A binder at this site must cover exposed isoleucine, leucine and proline side chains while accommodating the lysines, arginines and glutamates among them. Burying nonpolar surface is generally favorable, whereas taking water from a charged group without supplying a partner is costly. The site spans helices, strands and loops of a putative Se/S carrier protein-like domain-containing protein from Fusobacteriaceae.

Target sequence: MIKEETFLLLAADSTHLIIKSEKLLKENEIECRIIPLPSEVKATCGLSIRLELEYKERADEILKSNGIELEKYSVIKKGLKKHIEKIN

Starting design, a 90-residue minibinder: SNDSKEKIDWFRENAEGMRADYLQIIKEADVKDLKSLLEEMLNELDSFYKHMVPGFGASPKERAAFRKIIDDIMAELRAAVEAKLKAAAQ

In silico complex, binder last:
């Protein structure tokens, strides 16, 4: 039985920015991890950050206070299949 | 140095998350889907390596360590799929 998961996805064109952001979020005690950028978001390969939706406001504040802006998406995942919606 | 160890540990931690996800998907998947899922997973792991390495500005030694981590995961996924295919054929 394949689990369905819902999470927040943070994306940017710069892989360096994604790595920096993930480190910053973890240093501020937000559980998150880097995953491949889903092809549903962009045709090119890249990196993104997944985290629980409950952390969205804290993550937004931490990133903003460090001058970092990332694209945000809500993801519903079942196996490798993803349903993705851009959010604010 | 400690910086290299930190980069390698950080890479391993992130790759481990992908490994855990993929093994669970293989466990839950229908047998008919296993080969196509494996191909997709291997492509995602290879892409992850290629994009993560430049983001760290990795040295040749660090790149070799990252490559080994990814290769070991790929081998494990191939073995898991092979085992499930064999079990289904019995």
């Amino acid at each position: 039985m394949i689990k369905e998961e819902t999470f927040l996805l943070l994306a940017a064109d710069s892989t360096h920015l994604i790595i920096k952001s993930e480190k910053l979020l973890k240093e501020n005690e937000i559980e998150c991890r880097i995953i491949p950028l889903p092809s549903e978001v962009k045709a090119t390969c890249g990196l993104s950050i997944r985290l629980e939706l409950e952390y969205k406001e804290r993550a937004d504040e931490i990133l903003k206070s460090n001058g970092i802006e990332l694209e945000k998406y809500s993801v519903i995942k079942k196996g490798l299949k993803k349903h993705i919606e851009k959010i604010n | 140095s400690n910086d290299s160890k930190e980069k390698i540990d950080w890479f391993r931690e992130n790759a481990e998350g992908m490994r855990a996800d993929y093994l669970q998907i293989i466990k839950e998947a229908d047998v008919k889907d296993l080969k196509s899922l494996l191909e997709e997973m291997l492509n995602e792991l290879d892409s992850f390596y290629k994009h993560m390495v430049p983001g760290f500005g990795a040295s040749p030694k660090e790149r070799a360590a990252f490559r080994k981590i990814i290769d070991d995961i790929m081998a494990e996924l191939r073995a898991a799929v092979e085992a499930k295919l064999k079990a289904a054929a019995q």

All structures and binding effects described here are computed rather than measured. Each mutant is made from the running best and compared with it. Mutations are always in the binder, which meets the target through helices 1 and 2.

## Mutant 1: W10→M

For W10→M, the predicted outcome is a gain of affinity. In helix 1, tryptophan lies against target E22 and K23 and hydrogen-bonds to E22. Methionine keeps only the K23 contact, but binder N14 now hydrogen-bonds to E22, and binder E6 forms a salt bridge with K23. The slimmer, flexible side chain may leave room for these polar pairings. The mutation is carried forward.

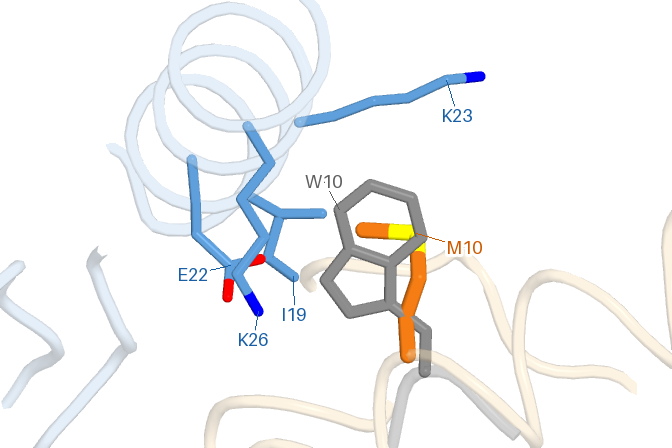
W10→M, with the old side chain in gray, the new one in orange, and target I19, E22, K23 and K26 in blue. Throughout, dashed lines are the polar contacts of just the one model drawn; the text counts only contacts that most of the models share.

## Mutant 2: H51→N

H51→N is predicted to make the design a stronger binder. Histidine and asparagine at this helix 2 position both touch target T15, C45, G46 and L47. A smaller polar group may fit this loop-lined patch more comfortably, although the unchanged contacts do not establish a cause. The mutation is kept.

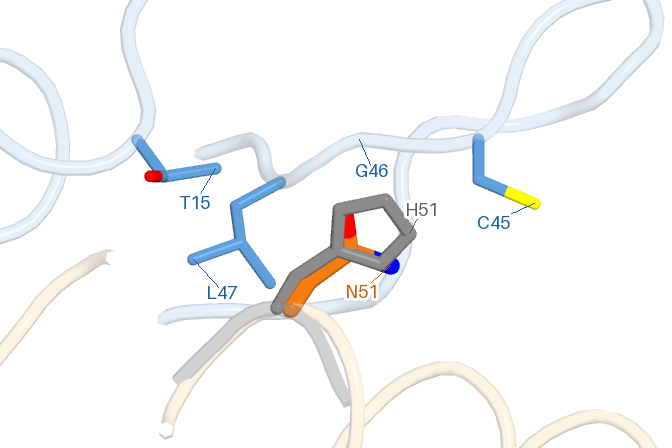
H51→N beside target T15, C45, G46 and L47.

## Mutant 3: L37→D

With L37→D, the target is expected to be held more tightly. Aspartate, like leucine, reaches from helix 2 to target L80, so the contacts do not explain the gain. Negative charge might suit the lysine-rich sequence around L80, but no new salt bridge appears. D37 joins the running best.

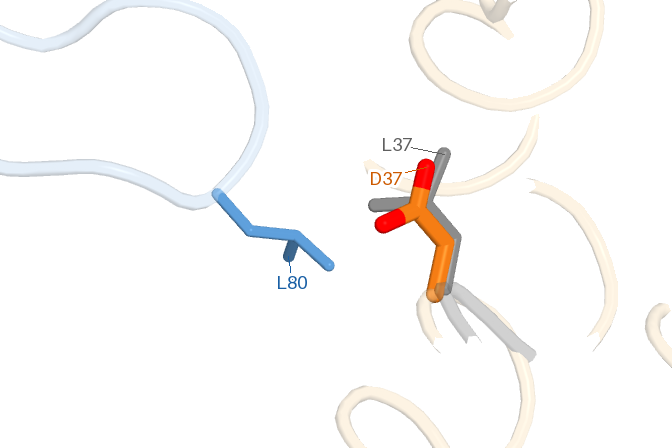
L37→D beside target L80.

## Mutant 4: D21→W

The binder bearing D21→W falls far below the running best in predicted affinity. In helix 1, aspartate forms salt bridges with target R33 and R50. Tryptophan instead hydrogen-bonds to target E5 and rests against I35 and K77, while binder E44 gains a salt bridge with target K82. These additions apparently cannot replace a carboxylate paired with the arginines. D21 stays.

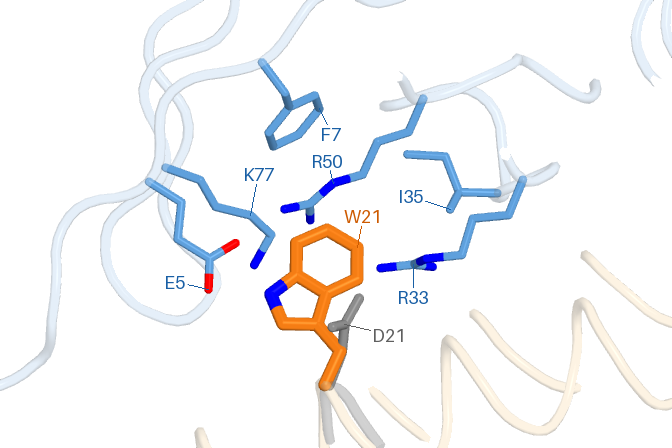
D21→W among target E5, F7, R33, I35, R50 and K77.

## Mutant 5: S47→E

For S47→E, the prediction is essentially no change in affinity. Serine in helix 2 only grazes target C45. Glutamate makes fuller contact, but binder N51 loses its own contact with C45, and the changes may offset each other. The mutation is not kept.

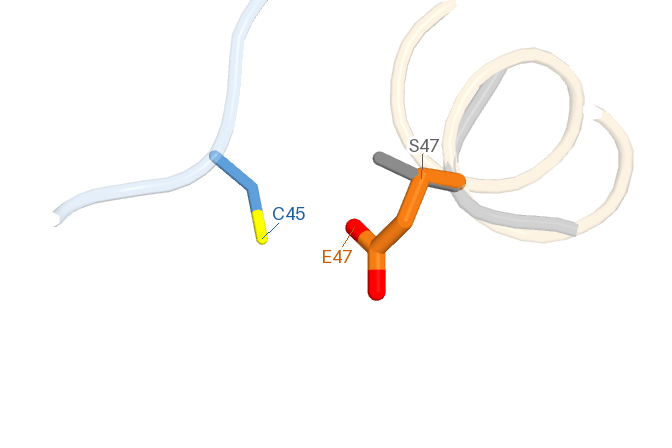
S47→E beside target C45.

## Mutant 6: I25→Q

I25→Q leaves the design a much weaker binder in the model. Isoleucine in helix 1 covers target loop residues G79 and L80. Glutamine touches only L80, and binder Y22 also loses contact with that leucine. A polar amide probably disrupts the nonpolar cluster around the loop. I25 is retained.

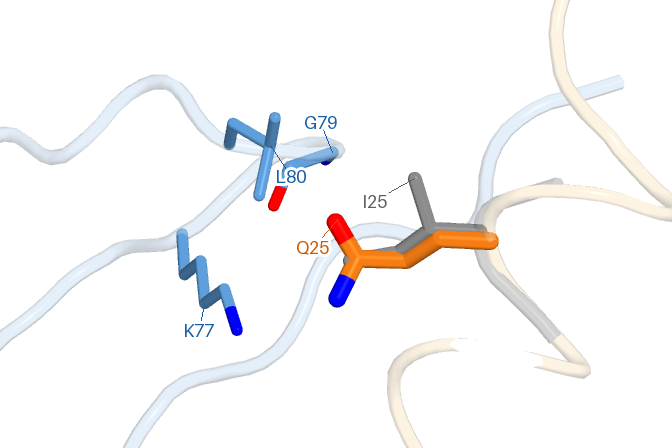
I25→Q near target K77, G79 and L80.

## Mutant 7: N14→F

Should N14→F be adopted, the target is predicted to be held far more weakly. From helix 1, asparagine hydrogen-bonds to target E22 and the backbone of I34. Phenylalanine touches the same residues but cannot supply those bonds, which likely drives the loss. Binder D21 also loses its salt bridge with target R50, and binder M52 parts from I34. New contacts from binder F48 and N51 to target L47 and G46, respectively, do not compensate. N14 stays.

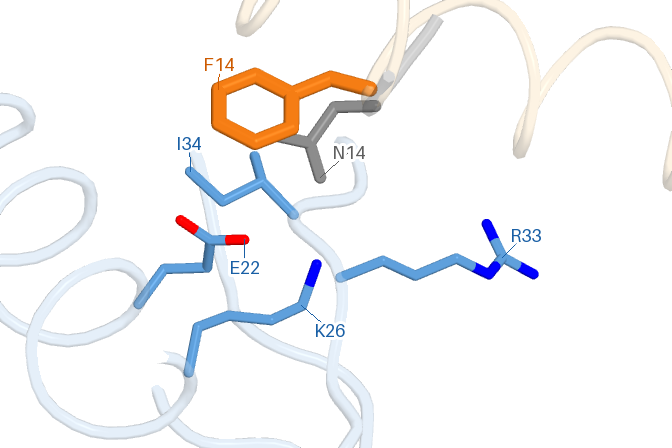
N14→F among target E22, K26, R33 and I34.

## Mutant 8: E39→K

The binder bearing E39→K performs like the running best in the predictions. Neither side chain at this helix 2 position makes a persistent contact with the target, which plausibly explains why charge reversal is tolerated. The mutation is set aside.

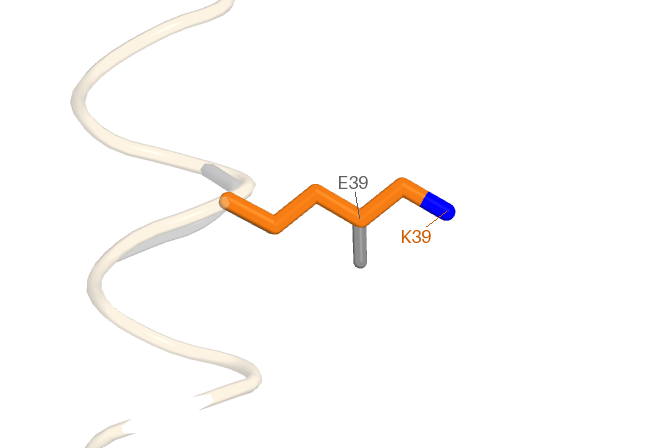
E39→K, with no target residue close enough to be drawn.

## Mutant 9: E28→D/E40→Q

For E28→D/E40→Q, computed affinity is about the same. In helix 1, the shorter D28 loses the hydrogen bond to the backbone of target K3, keeps contact with I2 and adds M1. In helix 2, Q40 lies against target L80 as glutamate does. Neither that hydrogen bond nor the charge at position 40 appears essential, although opposing effects could cancel. Neither mutation is kept.

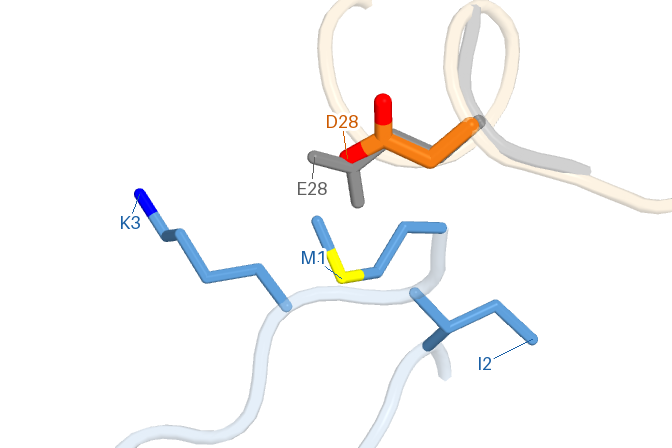
E28→D beside target M1, I2 and K3.

## Mutant 10: V53→A/P54→I

V53→A/P54→I yields a stronger predicted binder. Before and after, position 53 has no lasting target contact and position 54 only brushes target T15, so the contacts offer no explanation. Alanine favors helices more than valine does, and replacing proline restores a backbone NH, so helix 2 may be better formed. The mutations cannot be credited separately, and both are carried forward.

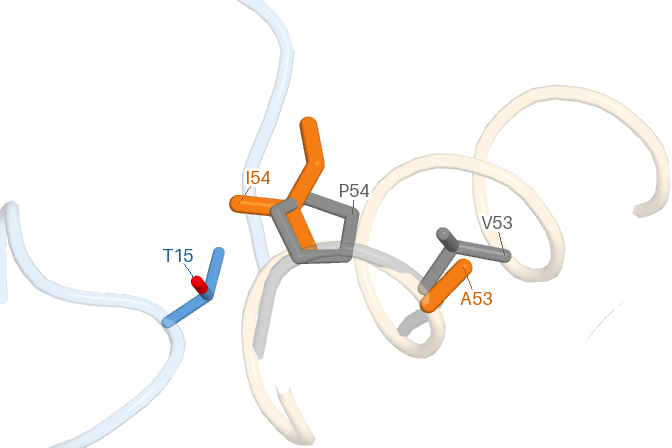
V53→A/P54→I near target T15.

## Mutant 11: G57→D

With G57→D, the target is expected to be held about as tightly. This binder loop position does not consistently engage the target as either glycine or aspartate, so the added charge probably faces solvent. G57 remains.

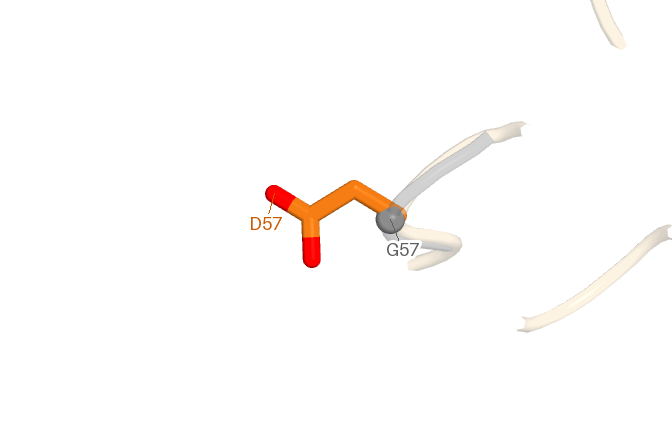
G57→D, with no target residue near enough to show.

## Mutant 12: D46→E

The binder bearing D46→E roughly matches the running best in modelled affinity. The mutation preserves the charge at a helix 2 position lacking a stable target partner. Binder F48 gains contact with target I34 without evident benefit. D46 remains.

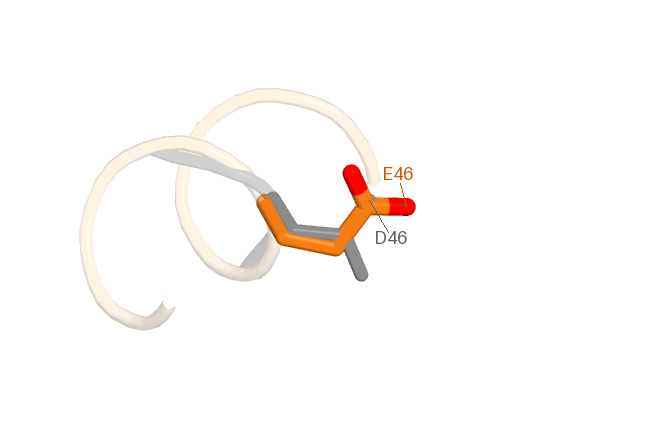
D46→E, with no target residue within drawing range.

## Mutant 13: M10→F

For M10→F, the predicted outcome is a loss of affinity. Methionine contacts only target K23, whereas phenylalanine also reaches I19, E22 and I34, and binder F48 gains contact with I34. However, binder E6 loses its salt bridge with K23, and binder N14 its hydrogen bond to E22. These links are also absent with tryptophan, suggesting that an aromatic ring here displaces polar interactions worth more than its packing. M10 stays.

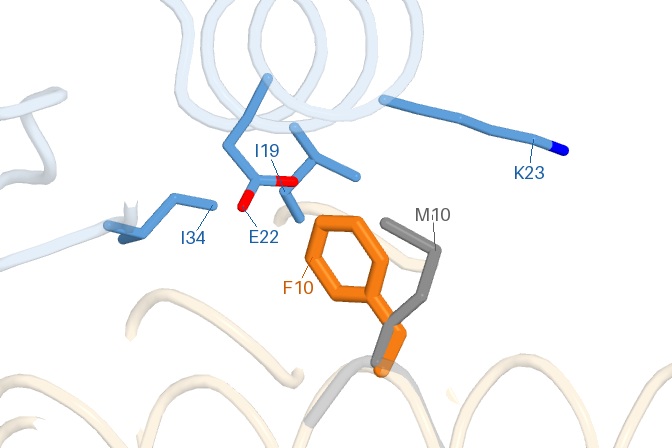
M10→F among target I19, E22, K23 and I34.

## Mutant 14: G17→Y/M41→H

G17→Y/M41→H is predicted to leave a far weaker binder. In helix 1, tyrosine lies against target R33, which glycine scarcely reaches. In helix 2, histidine replaces methionine against target L80. Binder Y22 loses contact with L80, and binder E28 loses its hydrogen bond to the backbone of target K3. Crowding near R33, polarity near L80 or both could be responsible. Neither mutation is kept.

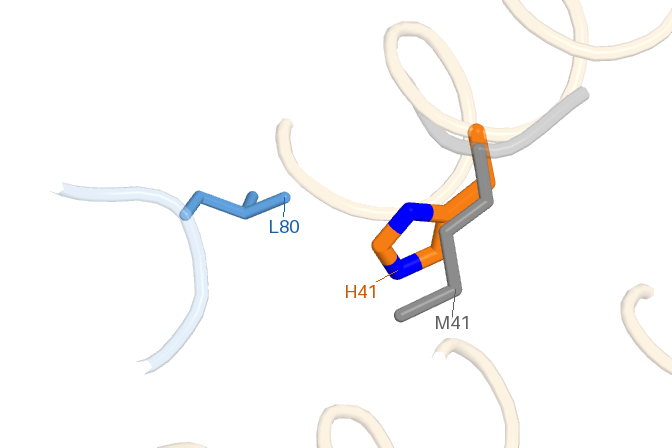
M41→H beside target L80.

## Mutant 15: G55→H

Should G55→H be adopted, the modelled hold on the target becomes much weaker. Glycine in helix 2 hydrogen-bonds through its backbone to target T15. Histidine gives up this bond and contacts target H16 and I19. Binder M10 also reaches I19, but the binder–target pairs E6–K23, N14–E22 and M52–I34 are lost. A bulky side chain may prevent close approach and shift the neighboring interface. G55 is retained.

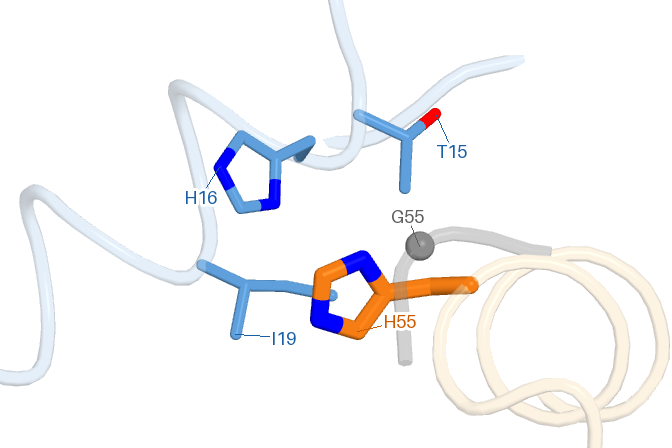
G55→H beside target T15, H16 and I19.

## Mutant 16: E39→K/S47→D

The binder bearing E39→K/S47→D is predicted to perform like the running best. Position 39 still has no regular target partner, while aspartate contacts target C45 more fully than serine does. The result agrees with the neutral effects of E39→K and S47→E individually. Neither mutation is adopted.

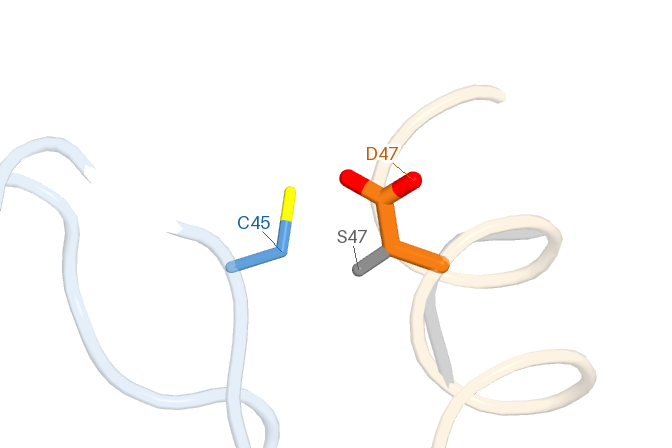
S47→D beside target C45.

## Mutant 17: I25→V

For I25→V, the predicted outcome is no appreciable change in affinity. Valine preserves the contacts with target G79 and L80. Set against the large loss with glutamine, this suggests that a branched nonpolar side chain matters more than its exact size. I25 remains.

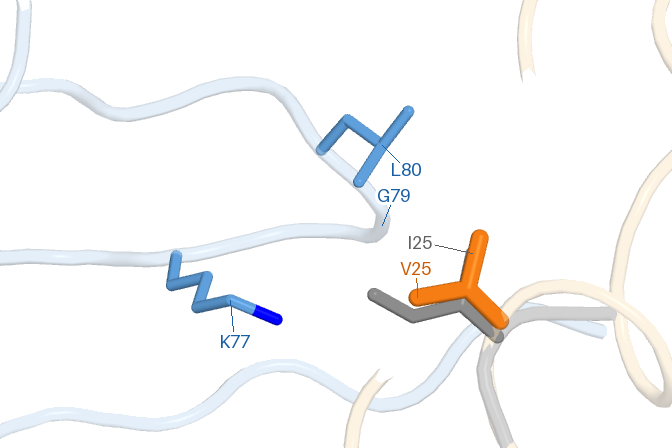
I25→V near target K77, G79 and L80.

## The resulting design

The overall best is mutant 10, which carries W10→M/L37→D/H51→N/V53→A/P54→I. It is predicted to bind far better than the starting design, and its interface is modelled with confidence.

Final sequence: SNDSKEKIDMFRENAEGMRADYLQIIKEADVKDLKSDLEEMLNELDSFYKNMAIGFGASPKERAAFRKIIDDIMAELRAAVEAKLKAAAQ

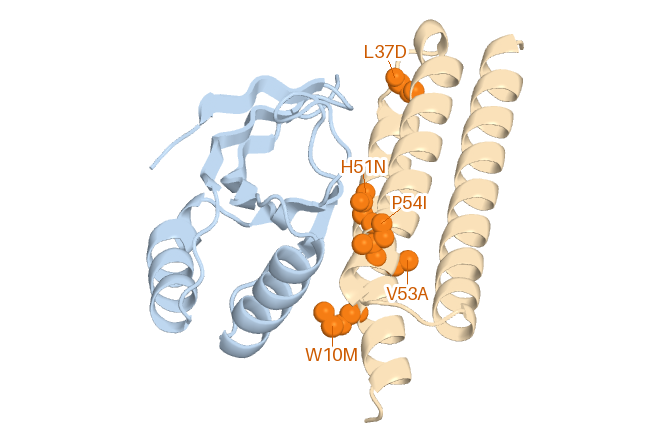
The final complex, with the target in pale blue, the binder in pale orange, and side chains that differ from the start as orange spheres.

## What the predictions favor

On binder helix 1, the predictions favor specific polar partners: N14 for target E22 and the I34 backbone, and D21 for target R33 and R50. Flexible methionine is preferred to an aromatic ring at position 10, and isoleucine or valine at position 25 suits the target's G79–L80 loop. On helix 2, they favor aspartate over leucine at 37, asparagine over histidine at 51, A53 and I54 as a pair, and glycine at 55 beside target T15.

Other modelled contacts are not tested individually. Binder E6 and E13 pair with target K23 and K26, binder M18 covers target P36, binder Y22 and M41 flank target L80, and binder M52 and F56 meet target I19. The substitutions tried at binder positions 39, 46, 47 and 57 make little difference.

The predictions disfavor a polar side chain at position 25 and bulky rings at 10, 14, 21 and 55, where added packing comes at the expense of hydrogen bonds or salt bridges.